Target, a YokE-like PH domain-containing protein from a Chloroflexota bacterium: MPLFIPKQETVIAFFEPLLEHGERIETAFWCEQRLPLWLAYLIDEVPLGDIVFMKIRHRYFACLTDRRLLFMGSSGMHNPIPAKLRYYPRASVSCKQFTNWFGGHVSMDLLIDGQLQRYRVPRSQINQARPCKSLDGQPGPGGPPTGVGQVAPPLT

Starting nanobody, numbered sequentially along the chain: QVQLVESGGGSVQAGGSLRLSCAASGQTSRIDSLGWFRQAPGKEREGVAALYKSSGTTYYADSVKGRFTVSLDNAKNTVYLQMNSLKPEDTALYYCAAYVKYYYGGDYYGDDDYWGQGTQVTVSA

All structures and binding outcomes here were computed, not measured.

## Trial 1: R30K/A97H

Predicted binding for R30K/A97H was far weaker than for the reference, the best design so far and here the starting nanobody. R30 in CDR1 had rested against target Y41, and A97 in CDR3 against target W101. The variant had no reliable pose. Histidine may have crowded a space suited to alanine, but the substitutions were not tested separately.

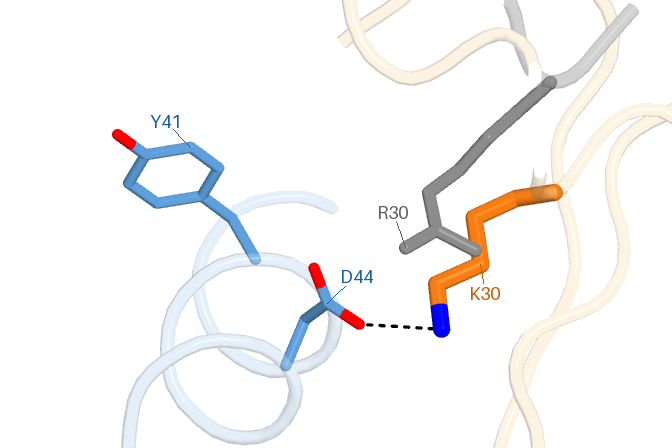
R30K near target Y41 and D44, with the old side chain gray, the new one orange and target residues blue. Each close-up shows one of several predicted models, with close polar atoms joined by dashes; the text goes by what most predictions agree on, which may be fewer bonds.

## Trial 2: Y52R/Y99E

Against the target, Y52R/Y99E was predicted to perform much worse than the reference. Y52 in CDR2 had made no stable contact, whereas Y99 in CDR3 had lain against target W101 and H105. No dependable pose emerged, possibly because a charged glutamate was a poor partner for those rings.

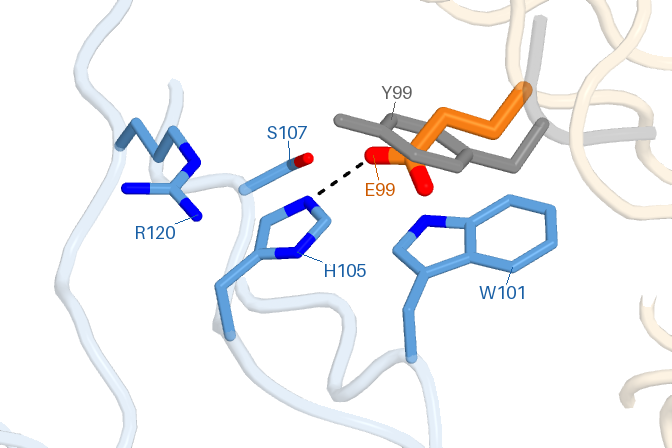
Y99E with target W101, H105, S107 and R120.

## Trial 3: Y99R/Y102H/D111Y

Our calculations indicated that Y99R/Y102H/D111Y strongly disfavored complex formation. Besides replacing Y99, it altered CDR3's Y102, which had touched target A40 and Y41 and hydrogen-bonded to D44. It also removed the charge that paired binder D111 with target R34. Without a credible pose, the losses could not be told apart.

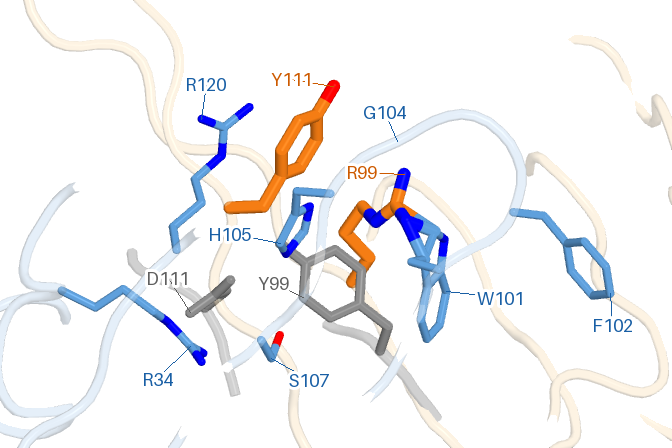
Y99R and D111Y with target R34, W101, H105 and R120.

## Trial 4: D111E/D113E

Modelled binding for D111E/D113E fell below that of the reference. In CDR3, E113 preserved the aspartate's salt bridge to target R34 and hydrogen bonds to Q97 and S107. E111, however, paired with target R120 instead of R34 and lost backbone-mediated bonds to L35 and R118. Side-chain length therefore seemed to matter even with charge conserved.

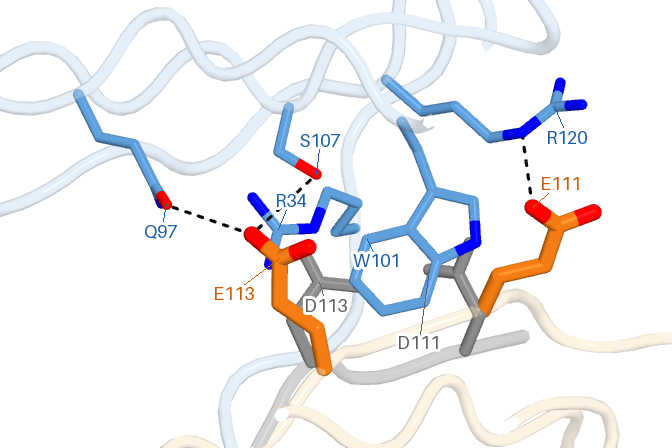
D111E and D113E with target R34, Q97, S107 and R120, the old binder overlaid on the new pose.

## Trial 5: Y52R/D112H

Y52R/D112H was predicted to outperform the reference and took its place. R52 still had no stable target contact. In CDR3, D112 had formed a salt bridge with target R118 and a hydrogen bond to the L37 backbone; H112 instead packed against L37 and R118, while binder D113 gained contact with target W101. A ring may have suited this partly nonpolar spot better than a carboxylate. The tolerance of Y52R here also cast suspicion on Y99E in trial 2.

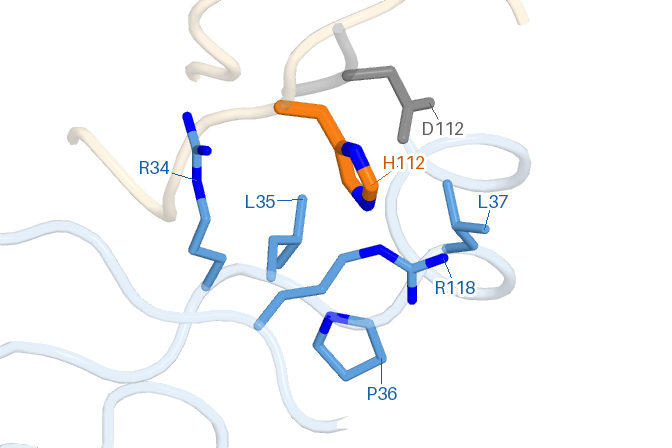
D112H with target R34, L35, L37 and R118.

## Trial 6: Y59D/D111F

The calculations indicated that Y59D/D111F disfavored complex formation. Position 59 in CDR2 still touched target F102, but without an aromatic ring. F111 lay against target E32, R57 and R120, giving up the salt bridges that D111 made with R34 and R120 in the new reference. The added packing apparently did not compensate.

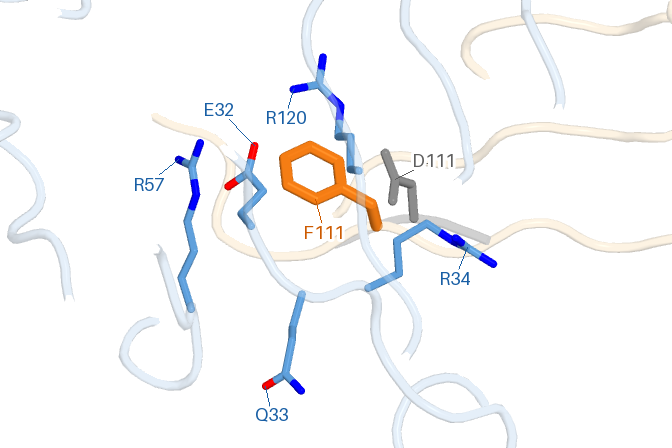
D111F with target E32, R34, R57 and R120.

## Trial 7: R30F/Y59W/D111Y

Expected binding for R30F/Y59W/D111Y was far below that of the reference, and no trustworthy pose was found. The substitutions removed R30's salt bridge to target D44, enlarged the ring beside target F102 and again neutralized binder position 111. Exchanging charge pairs for aromatic bulk was a plausible cause.

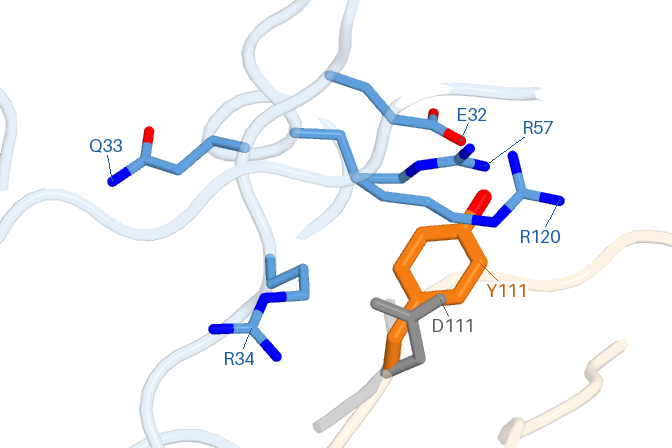
D111Y with target E32, R34, R57 and R120.

## Trial 8: R30N/H112W

Against the target, R30N/H112W was predicted to fare much worse than the reference. Asparagine could not supply R30's charge to target D44, and tryptophan may have been too large for H112's place against target L37 and R118. The pose was too uncertain to check either idea.

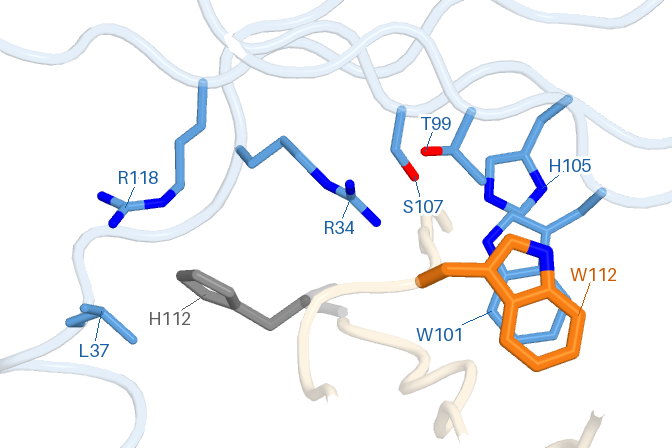
H112W with target R34, L37, W101 and R118, the variant overlaid on the earlier design's pose.

## Trial 9: S33Y/G110N

Our calculations indicated that S33Y/G110N favored complex formation, and it became the reference. In CDR1, Y33 kept serine's contact with target W101 while offering a broader, aromatic surface. In CDR3, G110 had lacked a stable contact, whereas N110 touched target L35 and hydrogen-bonded to its backbone, which a loop can leave exposed. Framework F37 also gained contact with target F102. Either substitution could have contributed.

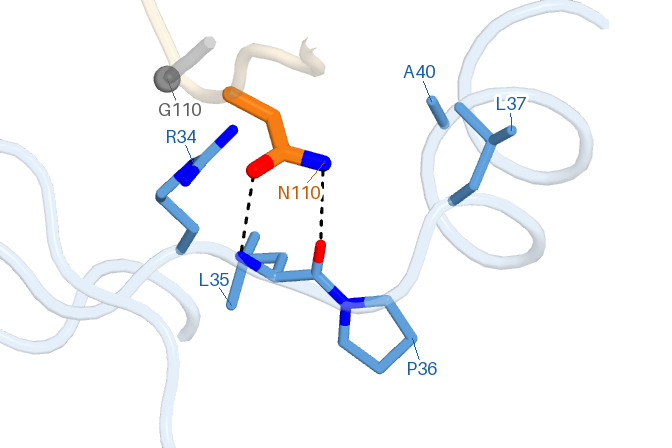
G110N with target L35, P36, L37 and A40.

## Trial 10: G106S/Y108R/Y114F

Predicted binding for G106S/Y108R/Y114F, all in CDR3, exceeded that of the reference, so these substitutions were carried forward. R108 retained a backbone hydrogen bond to target R57 and added a salt bridge to E32, despite nearby positive charges on R57 and R120. Y114 had only grazed target L37 and Y41, while the more hydrophobic F114 settled against L37. S106, like the glycine, made no stable contact. The charge pair and closer packing were both plausible gains.

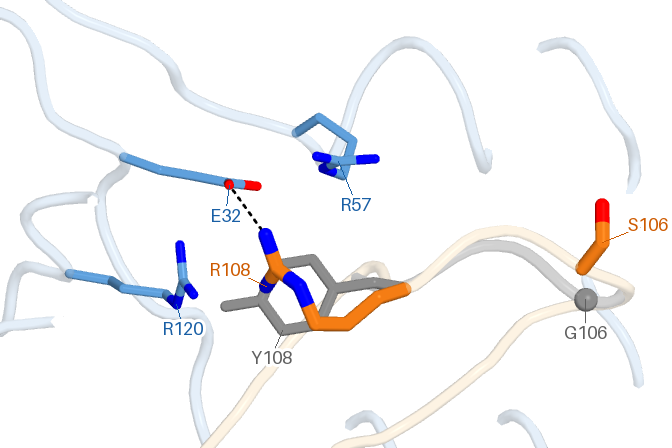
Y108R and G106S with target E32, R57 and R120.

## Trial 11: Y99K/Y102R/D113T

Y99K/Y102R/D113T was predicted to perform far worse than the reference and yielded no reliable pose. Positive charges replaced Y99, which now also hydrogen-bonded to target R120, and Y102, which covered nonpolar target L37 and A40. Threonine could not reproduce D113's salt bridge to target R34. Each was a possible mismatch.

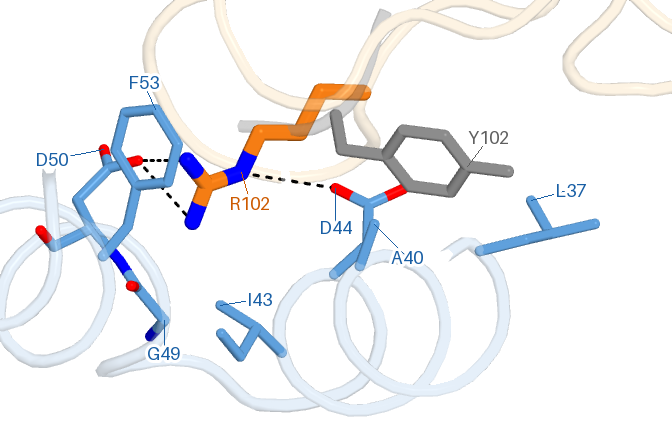
Y102R with target L37, A40, I43 and D44.

## Trial 12: Y99N/F114I

In the calculations, Y99N/F114I disfavored complex formation. N99 still touched target W101 and H105, but hydrogen-bonded to H105 instead of R120. I114 lost phenylalanine's contact with target L37. The smaller side chains seemingly lacked the reach of the rings.

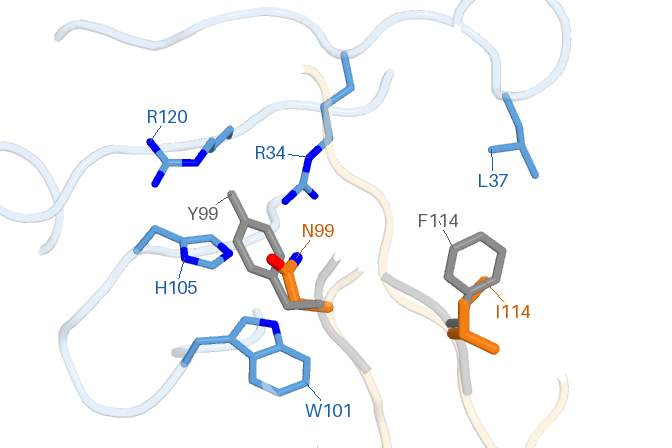
Y99N and F114I with target L37, W101, H105 and R120.

## Trial 13: Y99F/K101V

Modelled binding for Y99F/K101V was much weaker than for the reference. F99 stayed against target W101 and H105 but lacked the hydroxyl to bond with R120, and binder R108 lost its salt bridge to target E32. Neither lysine nor valine at CDR3 position 101 made stable contact. These changes did not fully explain so large a drop.

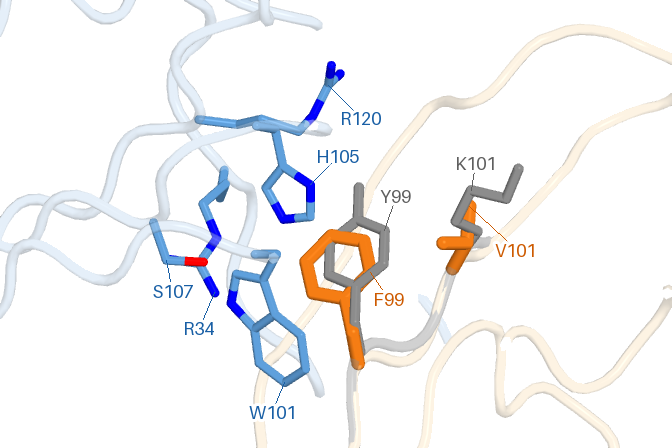
Y99F and K101V with target W101, H105 and R120.

## Trial 14: A50W/N110S

Against the target, A50W/N110S was predicted to do far worse than the reference. S110 kept asparagine's interactions with target L35, and W50 in CDR2 still touched target F102. Elsewhere, binder D113 lost its hydrogen bond to target W101, and binder Y102 exchanged target L37 for D44. Tryptophan's bulk may have shifted the fit, though the contacts left the cause unclear.

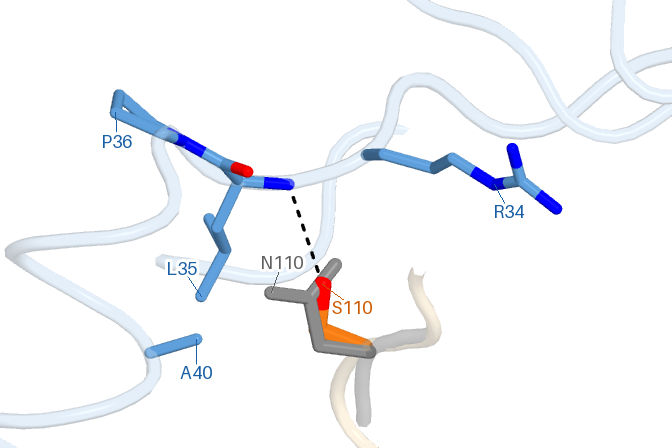
N110S with target R34, L35, P36 and A40.

## Trial 15: Q27E/F114P

Our calculations indicated that Q27E/F114P disfavored complex formation. Q27 in CDR1 had only brushed target D44, and E27 placed a like charge beside it. P114 lost contact with target L37, while binder Y104, D107 and Y109 all left target F53. Repulsion or a proline-altered loop could have been responsible.

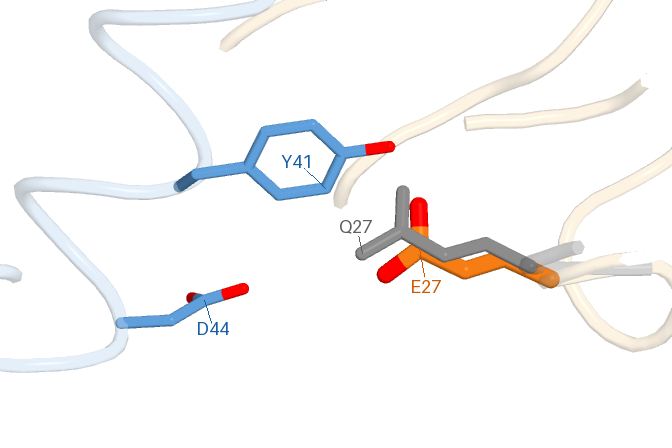
Q27E with target Y41 and D44.

## Trial 16: Y99E/R108Y

Predicted binding for Y99E/R108Y was far lower than for the reference. E99 remained against target W101 and H105 and gained a salt bridge to R34, but lost the bond to R120. Restoring Y108 removed the salt bridge to target E32 and left only glancing contact. A new charge pair was apparently not enough to offset these losses.

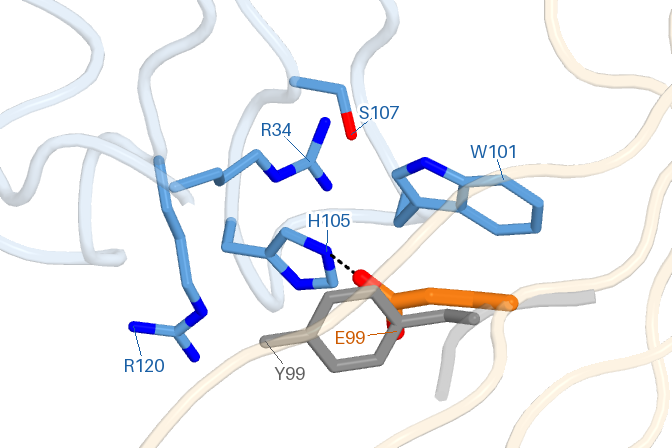
Y99E with target R34, W101, H105 and R120.

## Final design

The best design came from trial 10. It carried S33Y/Y52R/G106S/Y108R/G110N/D112H/Y114F and was predicted to bind far better than the start, with a confidently modelled interface.

Final sequence: QVQLVESGGGSVQAGGSLRLSCAASGQTSRIDYLGWFRQAPGKEREGVAALRKSSGTTYYADSVKGRFTVSLDNAKNTVYLQMNSLKPEDTALYYCAAYVKYYYGSDRYNDHDFWGQGTQVTVSA

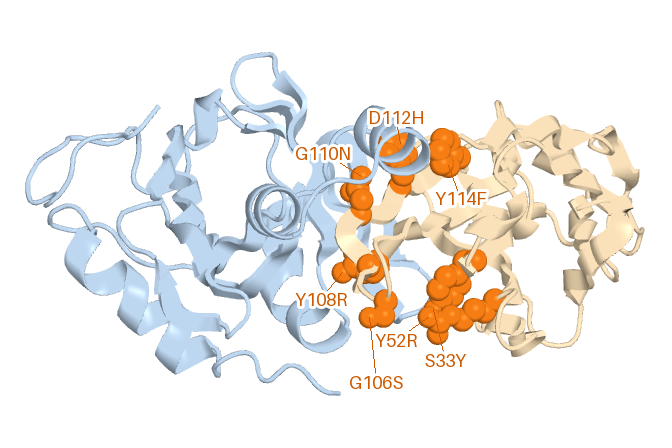
The final complex, with the target pale blue, the binder pale orange and substituted side chains as orange spheres.

## What the predictions favor

Substitutions always came in groups, so these preferences are inferences. Around target W101, F102 and H105, the predictions favor aromatic binder residues Y33, F37, Y59 and Y99, alongside small A50 and A97. Every variant replacing Y99 scored worse.

Target R34 and R120 appear to want aspartates, with binder D111 reaching both and D113 reaching R34. Binder R30 and R108 complement target D44 and E32. Rings at H112, F114 and Y102 cover target L37, Y104 and Y109 cover target F53, and polar N110 bonds to the target's L35 backbone.

The predictions argue against lengthening or neutralizing D111, adding bulk at binder positions 50 and 97, placing tryptophan at 112, removing the ring at 114, or putting an acid beside target D44.